The starting design is a nanobody modeled against a SnoaL-like domain-containing protein. CDR2 and nearby framework residues lie along a target helix, CDR3 reaches across neighboring strands and a loop, and CDR1 touches the edge of the site.

Target: MSLYAKIKAAEDSRDVDAYLACLHDDFVFVRHQSGTEVTKAEWAPTVTAMMESSALEISKQRCLYENDDIMIEHQFMKFADGTSEAVLVVNHIKDGKIIRVETGATPIK

Starting nanobody: QVQLQESGGGLVQAGGSLRLSCAASGSSSSSPAEGWYRQAPGKQREFVAISFGDFIRRAGSVKGRFTISRDNAKNTVYLQMNSLEPEDTAVYYCNVFKRNDLYWGQGTQVTVSA

This is the structural model for those sequences.
Amino acid sequence: MSLYAKIKAAEDSRDVDAYLACLHDDFVFVRHQSGTEVTKAEWAPTVTAMMESSALEISKQRCLYENDDIMIEHQFMKFADGTSEAVLVVNHIKDGKIIRVETGATPIK
Amino acid sequence: QVQLQESGGGLVQAGGSLRLSCAASGSSSSSPAEGWYRQAPGKQREFVAISFGDFIRRAGSVKGRFTISRDNAKNTVYLQMNSLEPEDTAVYYCNVFKRNDLYWGQGTQVTVSA
């Protein structure tokens, strides 16, 4: 099963443990505004809250490219506050797990 | 850009209470998720509480003592801390998740004396 397929299955079933298992122990989420990195331990509570909530909706998810080193996906996300975004996600892969994530998000009015 | 400013920290005796505030600026809309973390000297930053809409999760060590809440009119997130203990001493940071990015405040010091 591809890493994209594992991530999609975890998100579709709201299985936080399966999602976190796809993240490398040294995982970082890149902060574009500050240029700093958020660790797996710092990211996990946010994604847990979002995935366990029925208010988060992910739609039109696509894998744009995937090989052993990188997986790129595009999706629409609707959040509990009613806001929506088109999100491009670049996942860098090491040892079959996501080690670094960079995102771009366009607000949808 | 989202900018966050924490306030409400200070020195308090064990058993006391404090209410921390996190005011967001640079955005007029609400944030999908807001949280509080803390960092004691020589330790890694650790999770305290988070909200996503009406969903709330708290670290086990603060369950029953800390409550996260939001005033949407003021675009402000609060952390009510009751029954404070010396091990709660730390710099407390708020964060928000917005535009698929995490934003952190500068931190506010909470010191709990025996």

All structures and binding effects here are computed, and none has been tested by experiment. Numbering is sequential along each chain and follows no antibody scheme. Mutations are always in the nanobody, and each variant is built on and compared with the current lead, the best design so far.

What happens with F to Y at position 55 and D to T at 101? In CDR2, F55 rests on target A49, E52 and S53. In CDR3, D101 makes a salt bridge with target R31 and a hydrogen bond to the target H32 backbone.

Prediction: Predicted affinity rises, and this becomes the current lead. Y55 adds a hydrogen bond to target E52, while T101 only packs against target R31. The new hydroxyl may outweigh the lost salt bridge, but the mutations are not tested separately.

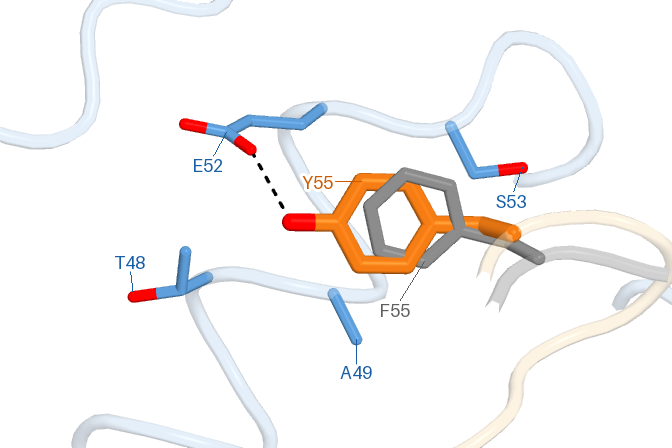
F to Y at 55 beside target A49, E52 and S53, with the old side chain gray, the new one orange and target residues blue. The close-ups each come from a single predicted structure, whose polar contacts are dashed; a bond that most other predictions lack is treated as absent in the text.

How about G to I at position 53 with F to W at 97? G53 grazes target A80, and F97 in CDR3 packs against target W43, T46, M50 and F79.

Prediction: The calculation strongly disfavors the pair. I53 reaches target A55 and A80, but W97 loses target F79 and nanobody F52 loses target A55. The added bulk may disturb neighboring packing.

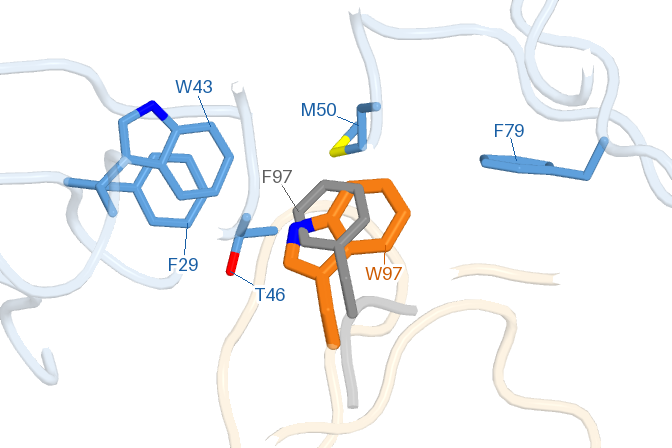
F to W at 97 among target W43, T46, M50 and F79.

What follows from I to V at position 50 and L to K at 102? I50 in CDR2 touches target T46 and A49, and L102 in CDR3 touches target V38 and T46.

Prediction: Predicted affinity falls sharply. No reliable binding arrangement emerges, so contacts cannot explain the result. Shortening one hydrophobic side chain and putting a charge on another could each be costly.

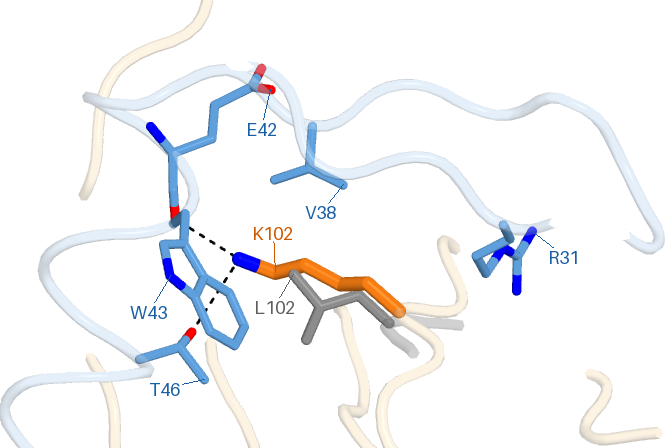
L to K at 102 near target R31, V38 and T46.

What of R to S at position 99 with L to N at 102? R99 packs on target P107 and bonds through its backbone to target E85, while L102 meets target V38 and T46.

Prediction: Predicted affinity is about level, and the current lead stays. S99 keeps the backbone bond. N102 retains target V38 and gains a backbone hydrogen bond to target R31, perhaps offsetting lost packing.

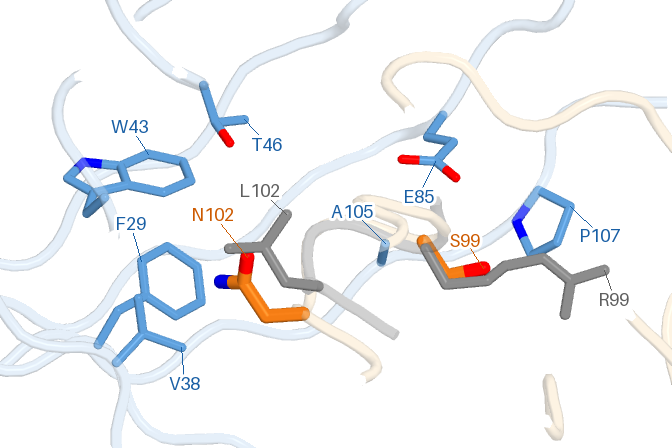
L to N at 102 and R to S at 99, with target V38, T46, E85 and P107.

What does L to F at position 102 do alone? The leucine sits against target V38 and T46.

Prediction: The calculation favors this variant, which becomes the current lead. F102 keeps both contacts and adds target F29 and W43. Its broad ring probably fills this aromatic patch more fully.

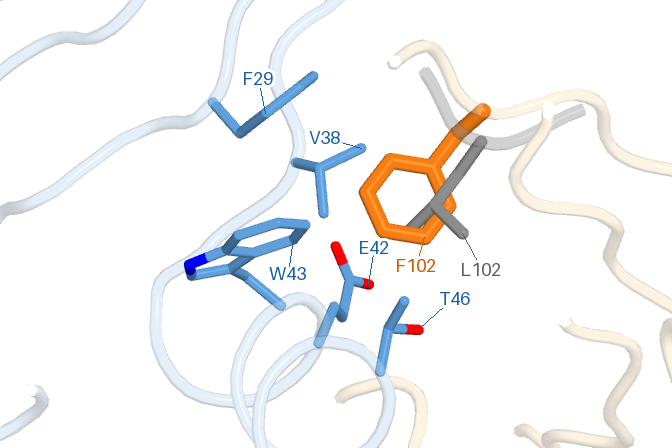
L to F at 102 among target F29, V38, W43 and T46.

What comes of I to T at position 50, R to Q at 57 and Y to E at 103? I50 packs on target T46 and A49, while R57 brushes target T48 and Y103 brushes target R31.

Prediction: Predicted affinity drops steeply. E103 gains a salt bridge with target R31, but T50 packs only on target P45, Q57 makes little contact, and nanobody Y55 and N100 lose hydrogen bonds. A looser hold on the helix may contribute.

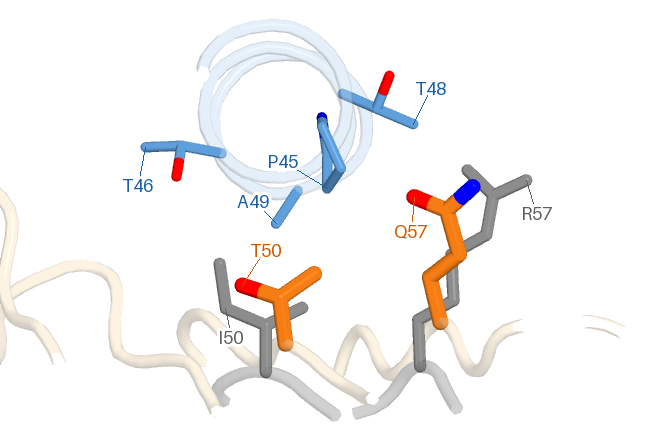
I to T at 50 and R to Q at 57, along target P45, T46, T48 and A49.

How does A to Y at position 33 fare with F to T at 102? A33 in CDR1 just reaches target T46, and F102 covers target F29, V38, W43 and T46.

Prediction: The pair is heavily disfavored by the calculation. Y33 packs on target A49 and M50 and bonds to target S53, while nanobody F52 loses target M50 and L56. T102 makes only a backbone bond to target R31. Crowding by tyrosine and loss of the ring at 102 are both plausible causes.

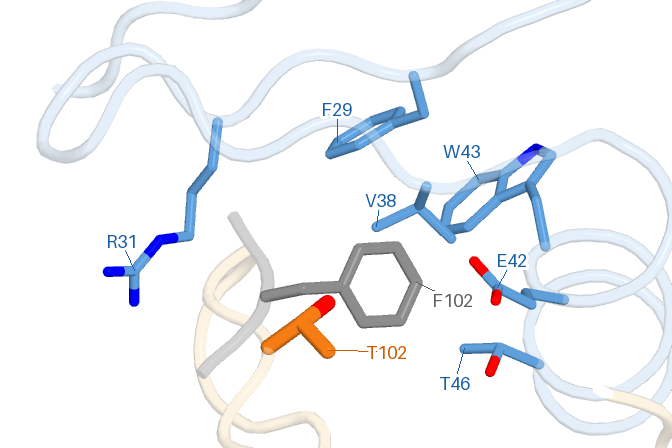
F to T at 102 near target F29, R31, V38 and W43.

What about F to W at position 52, R to I at 57 and N to T at 100? F52 in CDR2 contacts target A49, M50, S53, A55, L56 and F79. R57 skims target T48. N100 packs on target V87 and T103, with a backbone bond to the latter.

Prediction: There is a large fall in predicted affinity. W52 keeps only target A49 and M50, I57 packs on target T48 and A49, and T100 bonds to target R31 instead. Two sets of contacts are disrupted, so the cause is uncertain.

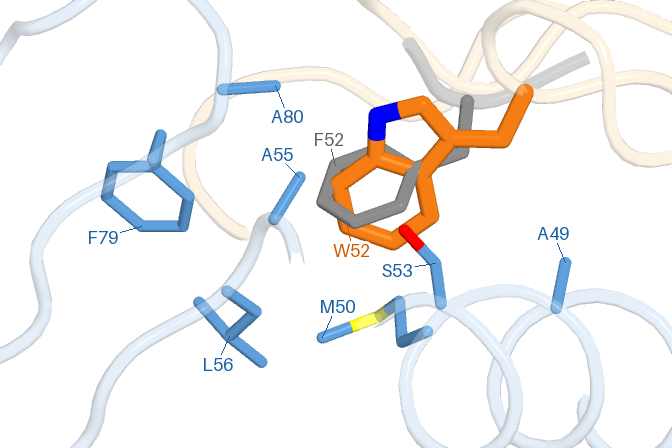
F to W at 52 beside target A49, M50, L56 and F79.

What results from P to N at position 32, A to V at 33 and T to D at 101? P32 has no lasting contact, A33 grazes target T46, and T101 lightly touches target F29 and R31.

Prediction: Predicted affinity rises, making this the current lead. V33 packs on target T46 and M50, and the restored D101 bonds to the backbone of target H32 and Q33. N32 still has no stable contact. Either gain could help, and neither is isolated.

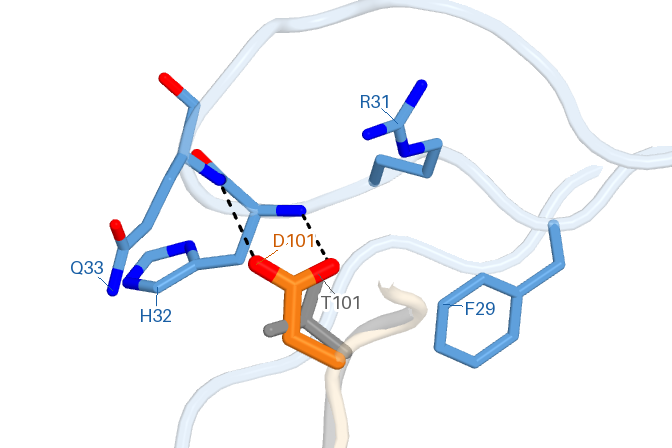
T to D at 101 beside target R31, H32 and Q33.

How do F to W at position 52 and N to L at 100 work together? F52 fills the pocket between target M50, L56 and F79, with a backbone bond to target S53. N100 hydrogen-bonds to target T103.

Prediction: The calculation strongly disfavors this variant. W52 trades target F79 for A80 and loses the backbone bond. L100 packs on target V87 and T103, but its side chain cannot hydrogen-bond. The extra packing apparently fails to cover these losses.

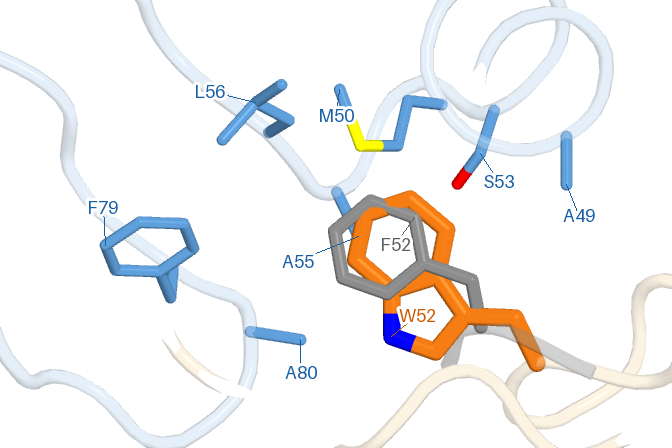
F to W at 52 with target S53, L56, F79 and A80.

What is the effect of S to N at position 28? This CDR1 serine only brushes target D81.

Prediction: Predicted affinity is essentially unchanged, and the current lead stays. N28 makes no persistent contact, as might be expected at the fringe of the site.

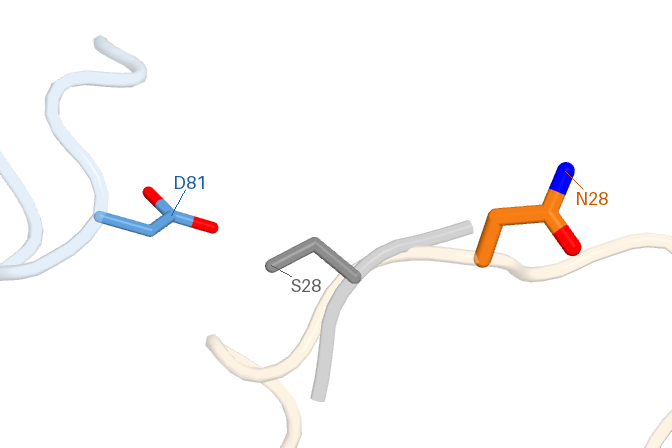
S to N at 28 near target D81.

What happens with F to I at position 97 and Y to F at 103? F97 packs on target F29, W43, T46 and M50, and Y103 hydrogen-bonds to target Q33.

Prediction: Predicted affinity falls a long way. I97 keeps only target T46, F103 loses steady contact, and the nanobody shifts on the target. Losing a central ring may unseat it, though the missing hydroxyl could also matter.

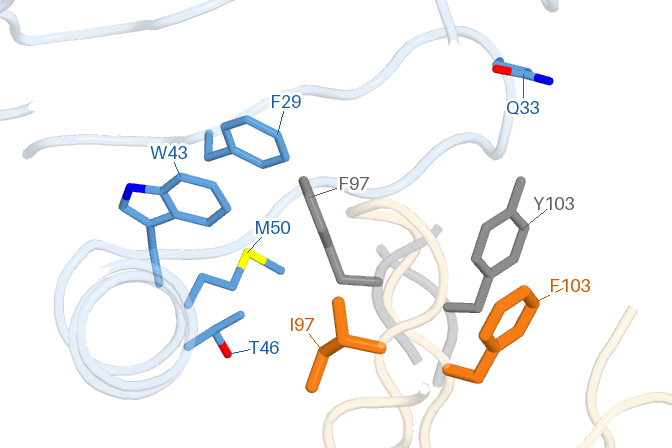
F to I at 97 and Y to F at 103, with target F29, Q33, W43, T46 and M50.

What about F to L at position 52 with Y to L at 103? F52 spans the pocket from target A49 to L56 and F79, and Y103 bonds to target Q33.

Prediction: The pair is disfavored by the calculation. L52 keeps target A49, M50 and S53 but misses A55, L56 and F79, while L103 has no lasting contact. Leucine probably fills the pocket only partly.

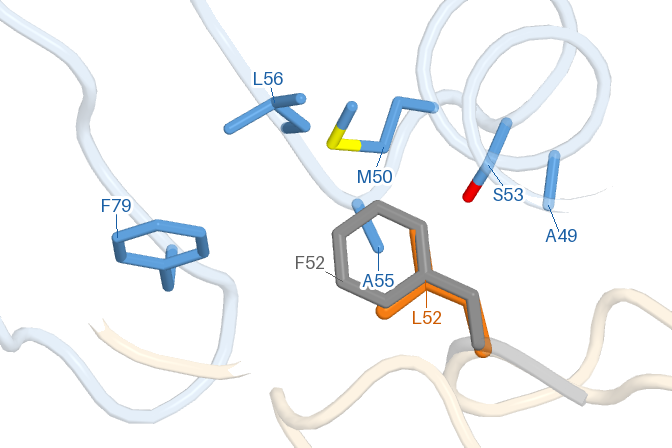
F to L at 52 near target A49, M50, L56 and F79.

How does S to N at position 30 combine with F to W at 52? S30 in CDR1 hydrogen-bonds to target D81, and F52 occupies its pocket, bonded to target S53.

Prediction: Predicted affinity falls markedly. N30 loses its contact, and W52 keeps most of the packing but loses target A55 and the backbone bond. Tryptophan may fit poorly, although it is never tested alone here.

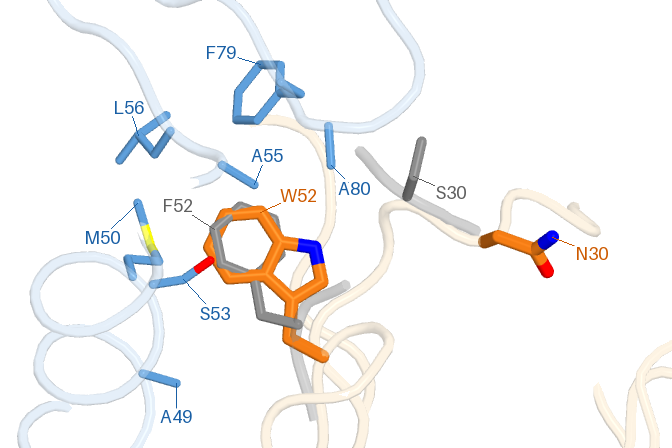
F to W at 52 and S to N at 30, with target M50, S53, A55 and F79.

What does F to H at position 52 do? The phenylalanine touches target A49, M50, S53, A55, L56 and F79.

Prediction: This single mutation is strongly disfavored by the calculation. H52 hydrogen-bonds to target S53 but loses target A49, L56 and F79. A smaller, polar ring seems a poor match for these nonpolar walls.

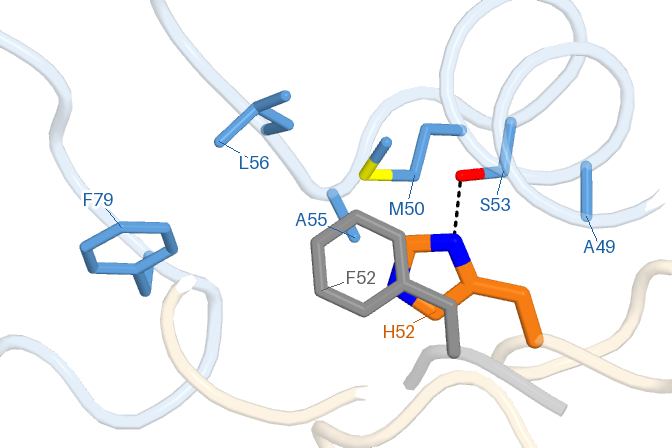
F to H at 52 beside target M50, S53, L56 and F79.

And F to S at position 52? The ring being replaced lies against target M50, L56, F79 and their neighbors.

Prediction: Predicted affinity drops sharply. S52 merely grazes target S53, presumably leaving the hydrophobic pocket unfilled.

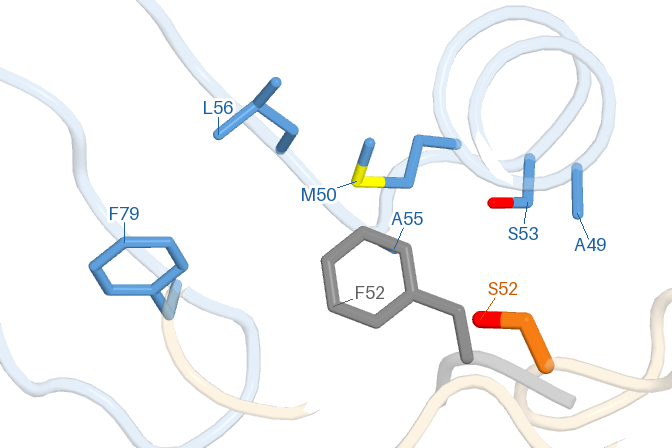
F to S at 52 with target M50, S53, L56 and F79.

What follows from F to W at position 97 and N to R at 100? F97 contacts target F29, W43, T46 and M50, and N100 bonds to target T103.

Prediction: Predicted affinity falls. W97 keeps the same partners, and R100 keeps a bond to target T103 while adding target V87, G104 and A105. Nanobody D101 trades its target H32 contacts for a salt bridge with target R31. These contacts do not readily explain the decline.

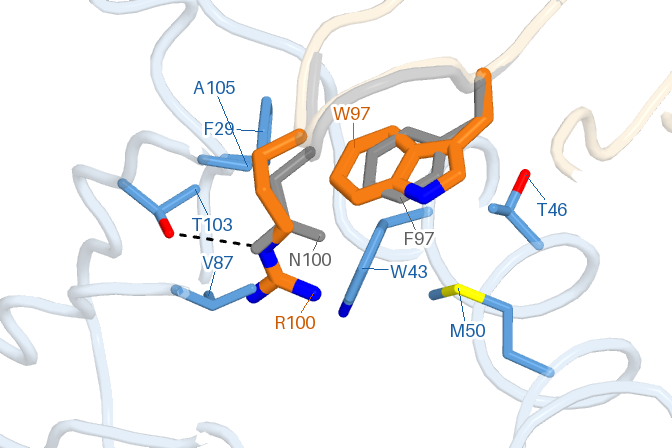
N to R at 100 and F to W at 97, with target W43, M50, V87 and T103.

The best design overall carries P to N at position 32, A to V at 33, F to Y at 55 and L to F at 102, with position 101 back at its original D. Its modeled interface is confident, and its predicted affinity is far above that of the start.

Final nanobody: QVQLQESGGGLVQAGGSLRLSCAASGSSSSSNVEGWYRQAPGKQREFVAISFGDYIRRAGSVKGRFTISRDNAKNTVYLQMNSLEPEDTAVYYCNVFKRNDFYWGQGTQVTVSA

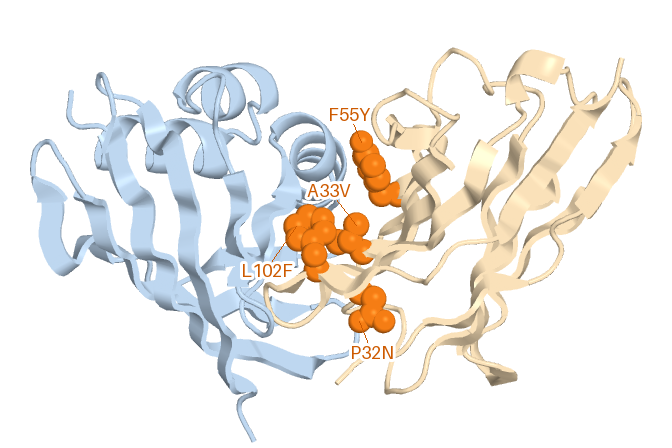
The final complex, with the target pale blue, the nanobody pale orange and side chains that differ from the start as orange spheres.

Against this target, the predictions favor a core of three nanobody phenylalanines: F52 by target M50, L56 and F79, F97 over target W43 and M50, and F102 between target F29, V38 and W43. Single mutations support 52 and 102, while the case for 97 rests on combined changes.

Around this core, the favored design places aliphatic V33 and I50 on the target helix. Its polar side chains have hydrogen-bond partners: S30 with target D81, Y55 with E52, N100 with T103, D101 with the backbone of H32 and Q33, and Y103 with Q33.

The predictions argue against small or polar residues at 52 and, less certainly, against tryptophan at 52 or 97 and smaller side chains at 50 or 97. They give little reason to trade core packing for an extra hydrogen bond or salt bridge.